Fitting a nanobody to a bacterial sigma factor

How do you grip a surface where acidic side chains, lysines and exposed hydrophobic groups sit side by side? Covering a charge costs it water, so a binder has to offer something in return. That is the problem posed by this largely helical site on a bacterial RNA polymerase sigma factor. Nothing here is measured: the structures are computed, and every effect on binding reflects how a prediction model rates the interface.

The target sequence: MSQINDIALVAQVVAFKNTRAFDTLVKKYQSPIRRFFLHQTLGDTELSDDLAQETFIKAYTNLASFKNLSSFSTWLYRIAYNIFYDYIRSKKETSGLETWEIDAVYQTEQRQVGEHMDIYRGLSQLKEVERTCITLFFMEDLPIEKIAVITGMPAGTIKSHLSRGKTKLTTFLKQNGYDGKR

The starting nanobody: QVQLQESGGGLVQAGGSLKLSCTASGLNVFTSDLGWFRQIARKKREFVASISWDGDIINYLDSVKGRFIISRDDAKNTLYLQMNSLKPEDTAVYYCAALTHRYRGGVTRIRHYWGQGTQVTVSS

A model of the two together, with the target as the first chain:
């Protein structure tokens, strides 16, 4: 779907409160946003679905703030990026000693997270910021200028993260006999 | 179905060492905080050690600090507890634990999972 179609859909949501127009935007972007989170969470499907849902909720509630200074997709990825790092901050707060307090609820049946794919094992070798840059550049095919808008990082910093992340990932995949599935 | 399976317990003399292992299945360890608890007969479980998903936050019970070392190998889905300079008061059933996270409404929600335990006995 073209960028012009995105602008028209946003206008229908903002000016006419057309929620079906927003559903169309969700259908267009749900897959790439979920894939972004799967790479960030190293295959945690339930968490990735949570983060994707929060991203679209945030996008909907802030849609009037979208000023066409970037494409809608770039603006949406910026929300996704911010949601992920809000989650990371929130999660670090729950890693304190108090969180291990008792009344553990034994699990209900949990959807099986399948075996780790080689790509997730490779991505686990990266720092989170390296993984973010690798995902956006190599897997989502975004140019560095858009990644800078999404992340707020200077281009030089992004290039440094890409260089380090690519080296780690290539070394891991080569050492583990990966034969070019990419 | 989540399973946490401990191993490495046994009988050891005071001053000795043991290394406990815990293998996880049915959960994503890359996003999980992991920890060890212990239970002396007829007492409440007590926290022993924890390590965050990224390895950056590590906590210890004061009485084991400097003697026990928690670590994780996420590629093997395995949590470890190296126990050194063991004392008779370390005698307990040791449980592996995991925290998984959901993120809804801007807040993190936590689920706990427990292993079946492994006995550690430290003789004088």
């Amino acid at each position: 779907m073209s960028q012009i179609n995105d602008i028209a859909l946003v206008a229908q949501v903002v000016a006419f409160k057309n929620t079906r127009a927003f559903d169309t935007l969700v259908k267009k972007y749900q897959s790439p946003i979920r894939r972004f989170f799967l790479h960030q969470t190293l295959g945690d499907t339930e968490l990735s679905d949570d983060l994707a849902q929060e991203t679209f909720i945030k996008a909907y509630t802030n849609l009037a703030s979208f000023k066409n200074l970037s494409s809608f997709s770039t603006w949406l990825y910026r929300i996704a990026y911010n949601i992920f790092y809000d989650y990371i901050r929130s999660k670090k707060e729950t890693s304190g000693l108090e969180t291990w307090e008792i009344d553990a609820v034994y699990q209900t049946e949990q959807r099986q997270v399948g075996e780790h794919m080689d790509i997730y094992r490779g991505l686990s070798q990266l720092k989170e910021v390296e993984r973010t840059c690798i995902t956006l550049f190599f897997m989502e095919d975004l140019p560095i200028e858009k990644i800078a808008v999404i992340t707020g990082m200077p281009a030089g910093t992004i290039k440094s993260h890409l260089s380090r992340g690519k080296t780690k990932l290539t070394t891991f995949l080569k050492q583990n006999g990966y034969d070019g599935k990419r | 179905q989540v399973q946490l399976q401990e191993s490495g317990g046994g009988l050891v003399q005071a001053g000795g060492s043991l290394k406990l292992s815990c293998t996880a299945s049915g959960l994503n360890v890359f996003t999980s905080d992991l920890g060890w608890f212990r239970q002396i007969a007829r007492k409440k479980r007590e926290f022993v050690a924890s390590i965050s998903w990224d390895g950056d936050i590590i906590n210890y019970l004061d009485s084991v600090k400097g003697r026990f070392i928690i670590s994780r190998d996420d590629a093997k889905n395995t949590l470890y507890l190296q126990m050194n300079s063991l004392k008779p008061e370390d005698t307990a059933v040791y449980y592996c634990a995991a925290l998984t996270h959901r993120y809804r409404g801007g807040v993190t929600r936590i689920r706990h999972y427990w292993g079946q335990g492994t006995q550690v006995t430290v003789s004088s």

Numbering runs sequentially along each chain, without an antibody scheme. Target residues are labelled as such, and all others are the nanobody's. Each variant is compared with the baseline, the best design so far.

1. We begin in CDR3 with Tyr103 to Trp and Thr108 to Pro, which are predicted to impair binding. Trp keeps the tyrosine's backbone hydrogen bond to target Asp50 and its contacts with target Leu51, Glu54 and Tyr87. Proline gives up threonine's hydrogen bond to target Ser90 and only grazes target Thr94, an uncompensated loss that may explain the result.

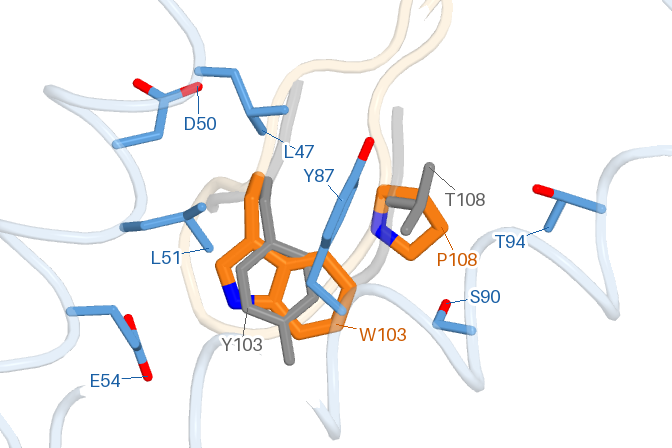
Tyr103 to Trp and Thr108 to Pro near target Asp50, Tyr87 and Ser90, with old side chains gray, new ones orange and target residues blue. Here and below, any dashes link polar atoms that lie close in one sampled model; some don't hold up in repeat predictions, and the text doesn't count them.

2. With Gly105 to Leu and Gly106 to Asp, the modelled interaction gets much weaker, and the nanobody cannot be placed reliably. Both CDR3 glycines lie by target Glu54, which hydrogen-bonds to the backbone of Gly105. Side chains may distort this turn, and aspartate would bring acid next to acid.

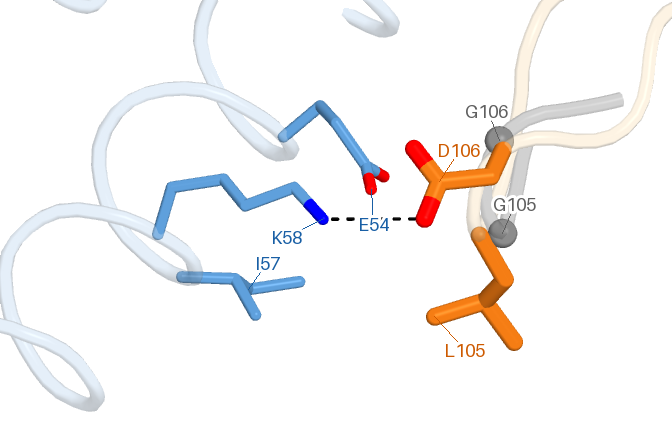
Gly105 to Leu and Gly106 to Asp beside target Glu54, Ile57 and Lys58.

3. Arg102 to Glu with Tyr103 to Arg underperforms in silico. Arg102 forms salt bridges with target Glu46 and Asp50, whereas glutamate, presumably repelled, finds no lasting partner. The new Arg103 pairs with target Asp50 and Glu54 but loses the backbone hydrogen bond. Moving the positive charge along apparently does not repay these losses.

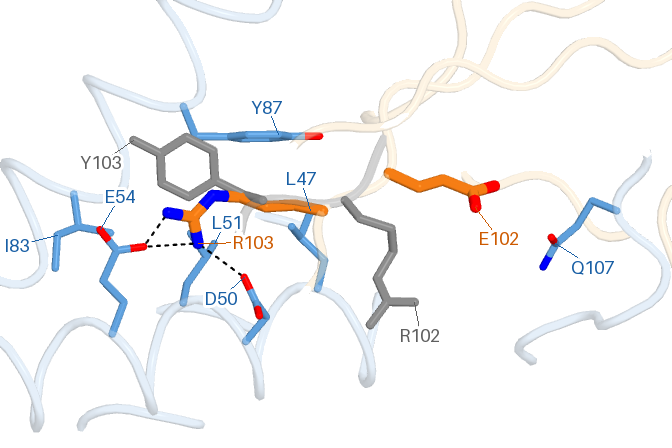
Arg102 to Glu and Tyr103 to Arg near target Asp50, Glu54 and Tyr87.

4. Tyr103 to Gly plus Gly105 to Asn scores far below the baseline and leaves the binding mode uncertain. The ring that rests on target Leu51 and Tyr87 is gone, and the turn beside target Glu54 gains a side chain. Either change could unseat CDR3.

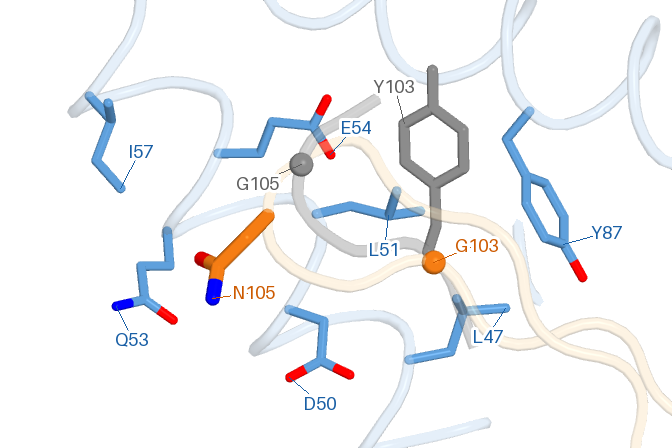
Tyr103 to Gly and Gly105 to Asn near target Leu51, Glu54 and Tyr87.

5. Ile57 to Ser in CDR2 and Tyr113 to Gln in CDR3 are predicted to diminish binding. Before and after, position 57 only brushes target Ser95, and position 113 target Gln107 and Gln110. Such faint contacts do not explain the drop.

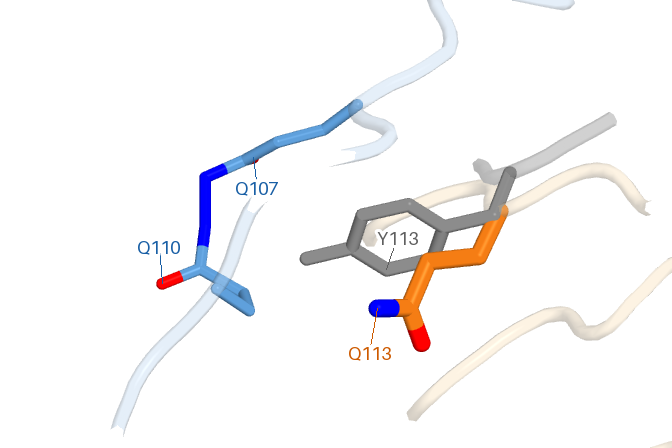
Tyr113 to Gln beside target Gln107 and Gln110.

6. Gly26 to Tyr in CDR1 and His112 to Lys in CDR3 leave predicted binding about level. Position 26 stays peripheral. Lysine exchanges histidine's contact with target Ala104 for hydrogen bonds to the backbone of target Trp100 and Ile102, while framework Phe47 and Trp114 lose contacts. Gains and losses seem to cancel, and the baseline stays.

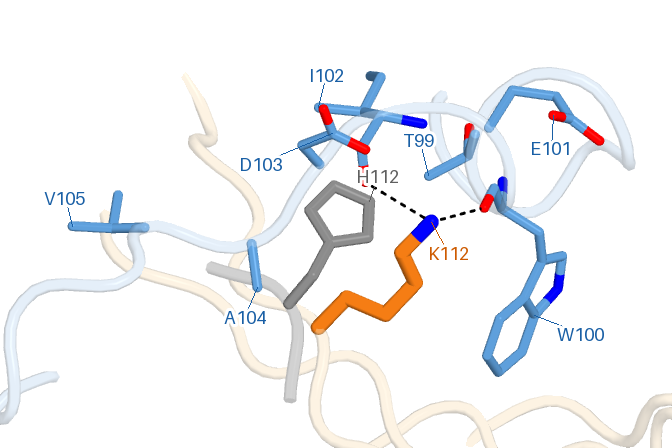
His112 to Lys near target Trp100, Ile102 and Ala104.

7. In CDR1, Asn28 to Phe with Asp33 to Glu makes the modelled interaction weaker. Phenylalanine lies against target Leu42, Asp44 and Arg111 but gives up asparagine's hydrogen bond to the target backbone. The longer acid switches its hydrogen bond from target Ser95 to Trp100. Thr31 also loses its bond to target Asp44, suggesting that the larger residues disturb the loop.

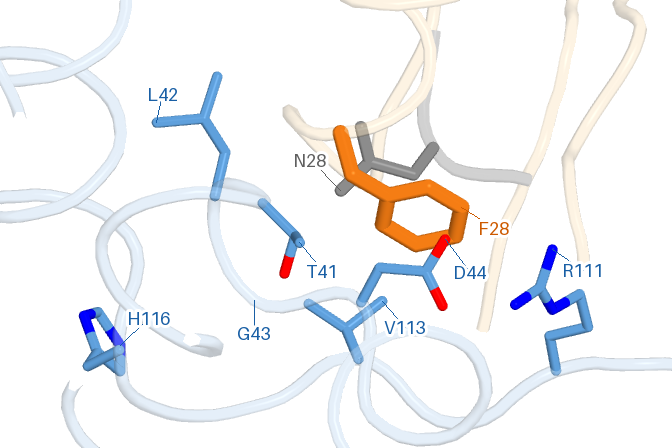
Asn28 to Phe near target Leu42, Asp44 and Arg111.

8. Phe30 to Tyr in CDR1 and Asp54 to Arg in CDR2 are predicted to improve binding. Tyrosine keeps the same partners, target Leu42, His116 and Ser124. Aspartate hardly reaches the target, but arginine forms a salt bridge with target Glu128. That bridge is the likelier source of the gain, despite the like charge of target Lys92 nearby. Both replacements enter the baseline.

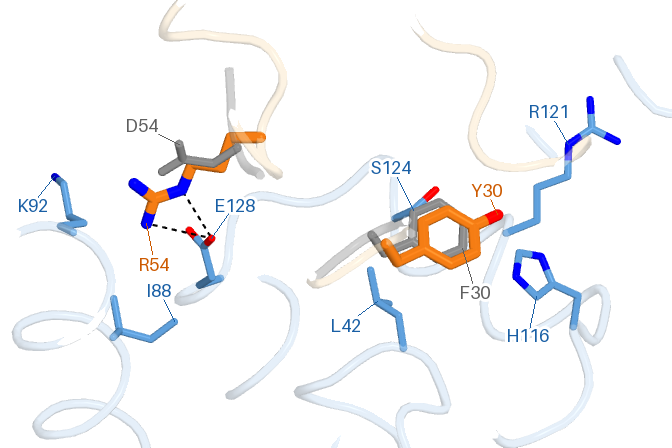
Phe30 to Tyr and Asp54 to Arg near target Leu42, Lys92 and Glu128.

9. Back in CDR3, His101 to Pro with Thr108 to Val outperforms the baseline in silico. Proline keeps histidine's contacts with target Tyr87 and Lys91 and may stiffen the loop. Valine trades the hydrogen bond to target Ser90 for broader contact with target Tyr87, Ser90, Lys91 and Thr94, so close packing can apparently stand in for that bond. Asp33 also gains a salt bridge to target Lys91. We carry both forward.

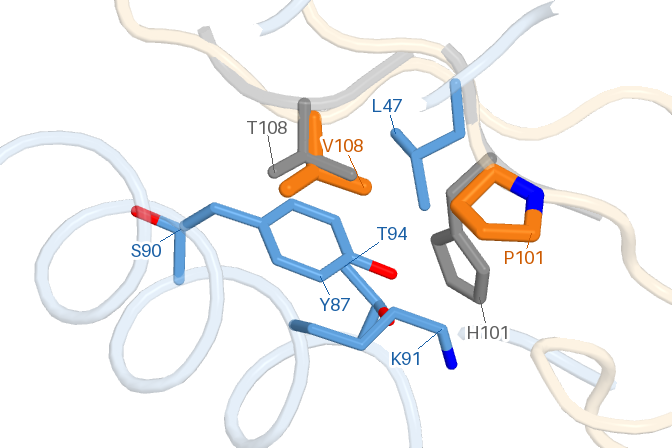
His101 to Pro and Thr108 to Val near target Tyr87, Ser90, Lys91 and Thr94.

10. Tyr103 to Trp, now with Val107 to Glu, scores about the same as the baseline. The larger ring keeps tyrosine's partners and extends to target Asp86 and Ser90, but Gly105 loses its bond to target Glu54. Position 107 remains marginal. Tryptophan looks tolerable here, though neither replacement is kept.

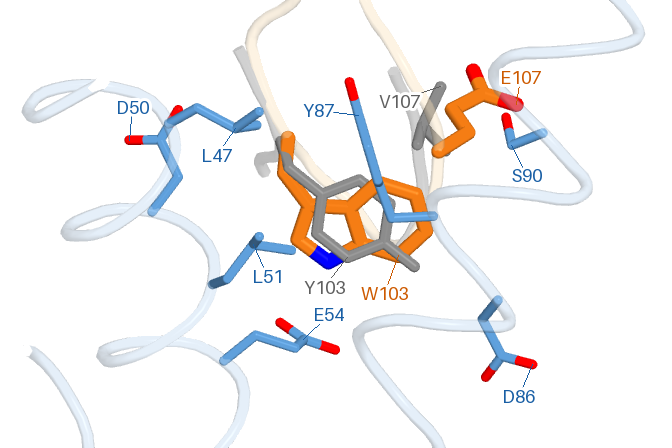
Tyr103 to Trp and Val107 to Glu near target Asp86, Tyr87 and Ser90.

11. Tyr103 to Ile and Tyr113 to His are predicted to impair binding. Isoleucine retains the backbone hydrogen bond and tyrosine's neighbours, while histidine loses the contact Tyr113 now makes with target Glu109. That loss may matter, or a branched chain may fill the space at 103 less well than a flat ring.

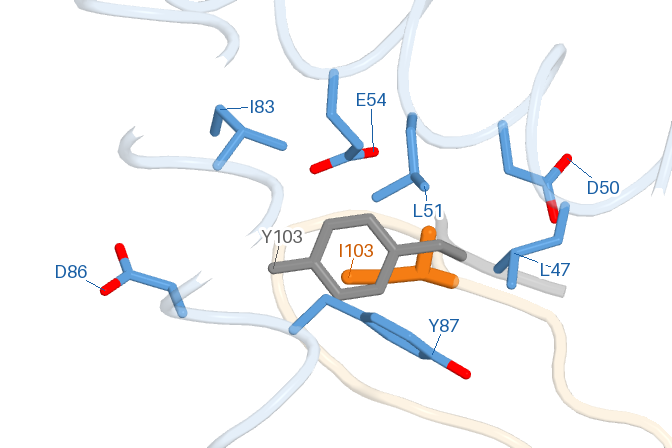
Tyr103 to Ile near target Leu51, Glu54 and Tyr87.

12. After Thr31 to Arg in CDR1 and Arg104 to Tyr in CDR3, predicted binding falls sharply and no dependable arrangement emerges. Thr31 nestles against target Thr41 and Leu47 and hydrogen-bonds to target Asp44, a fit that arginine may be too long to copy. Tyrosine, being neutral, cannot reproduce the salt bridge from Arg104 to target Asp50.

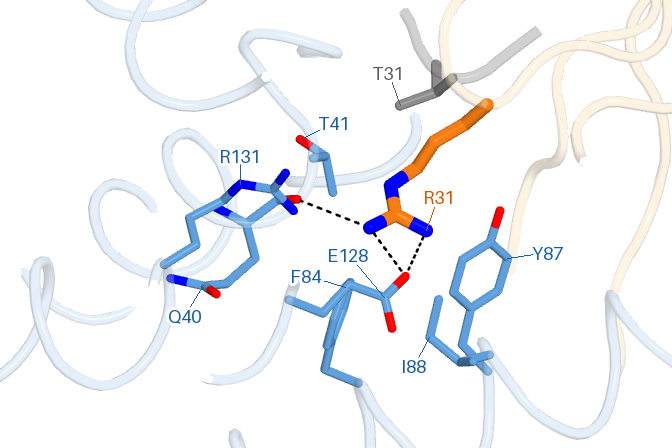
Thr31 to Arg near target Thr41, Phe84 and Tyr87.

13. Gly35 to Asn in CDR1 with Tyr103 to Arg underperforms badly in silico, and the model cannot settle on a complex. Gly35 sits at the edge of target Trp100, where a side chain might crowd the indole. Position 103 again loses its ring against target Leu51 and Tyr87. We cannot apportion the damage.

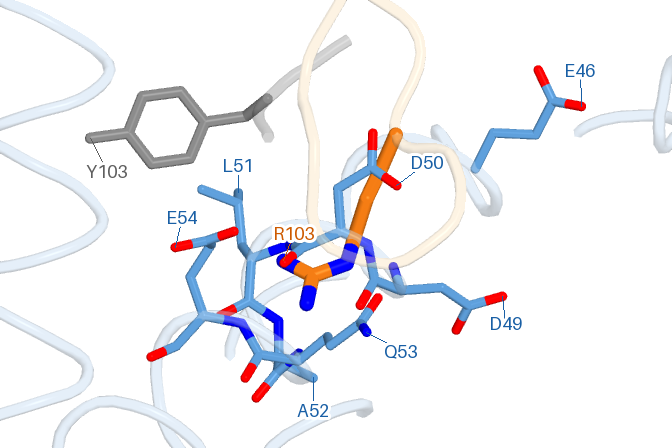
Tyr103 to Arg, laid onto the baseline's pose, near target Asp50, Leu51 and Glu54.

14. Thr31 to Gly and Gly106 to Ala score far below the baseline, with no trustworthy placement. Glycine removes the hydroxyl that bonds to target Asp44, along with threonine's packing. Alanine adds just a methyl near target Glu54 and Ser90, but even that could strain a turn shaped around glycine.

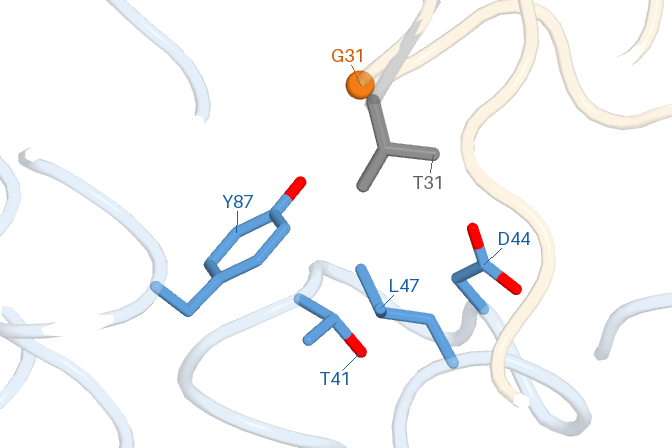
Thr31 to Gly, laid onto the baseline's pose, near target Thr41, Asp44 and Leu47.

15. Asn28 to Val in CDR1 and Ile110 to Tyr in CDR3 are predicted to boost binding. Valine gives up the hydrogen bond to the backbone of target Leu42 and settles against target Gly43, Asp44 and Gly114, perhaps fitting where phenylalanine was too bulky. Tyrosine keeps isoleucine's contact with target Thr94, reaches target Thr99, and hydrogen-bonds to target Lys91 and Thr94. Either could contribute, and both join the baseline.

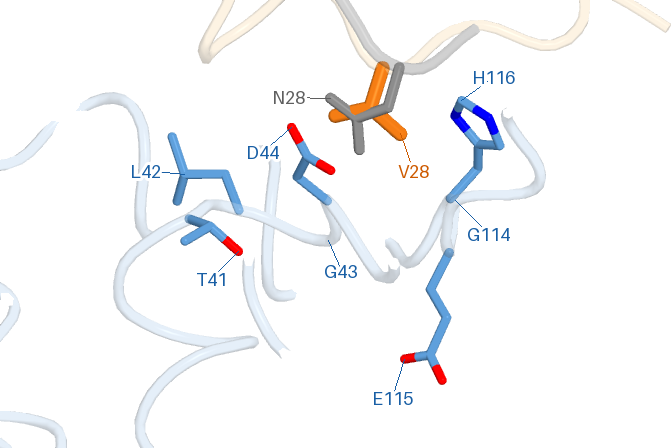
Asn28 to Val near target Gly43, Asp44 and Gly114.

16. With Gly105 to Tyr and Arg111 to Lys, both in CDR3, the modelled interaction gets weaker. Position 105 keeps its backbone bond to target Glu54, and lysine keeps the salt bridge to target Glu46. However, Tyr110 loses its hydrogen bond to target Lys91 and its packing against target Thr94, which suggests a shift in the loop.

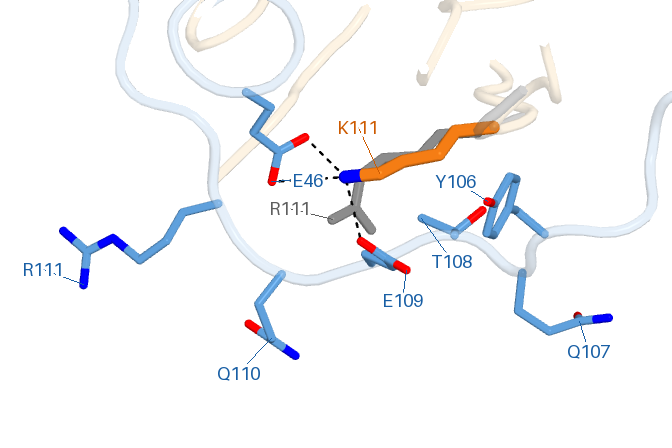
Arg111 to Lys near target Glu46 and Gln107.

The best design overall is therefore variant 15, which scores far above the starting nanobody and has a confidently predicted interface. It carries Val28, Tyr30, Arg54, Pro101, Val108 and Tyr110.

Its sequence: QVQLQESGGGLVQAGGSLKLSCTASGLVVYTSDLGWFRQIARKKREFVASISWRGDIINYLDSVKGRFIISRDDAKNTLYLQMNSLKPEDTAVYYCAALTPRYRGGVVRYRHYWGQGTQVTVSS

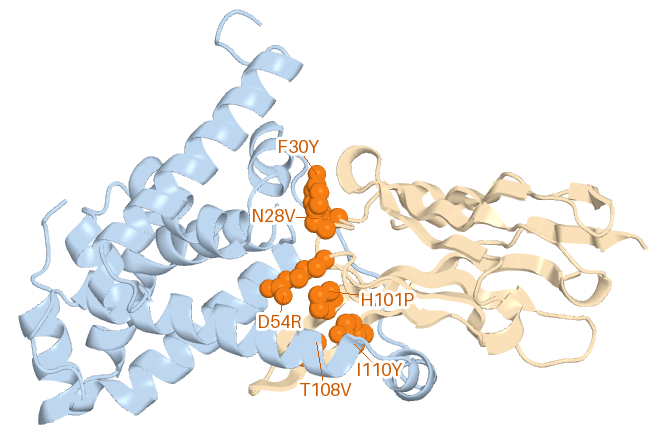
The final complex, with the target pale blue, the nanobody pale orange and the side chains that differ from the start as orange spheres.

So what does this target want? The replacements come in pairs, so individual preferences are inferences. The predictions favor arginines facing its acids: 102 at target Asp50, 111 at target Glu46 and 54 at target Glu128. They favor an aromatic ring at 103 against target Leu51 and Tyr87, and compact nonpolar residues at 101 and 108 against target Tyr87 and Lys91. Tyr110 and Asp33 supply polar partners for that lysine. In CDR1, a small branched residue suits 28, a ring at 30 covers target Leu42, and Thr31 bonds to target Asp44. Phe37, Ser50, Ala97 and Leu99 cradle target Trp100.

The predictions argue against an acid at 102, a nonaromatic residue at 103, and side chains in place of Gly105 or Gly106. They also counsel leaving Thr31, Gly35 and Arg104 alone, since each is replaced only in variants whose modelled complex becomes unreliable.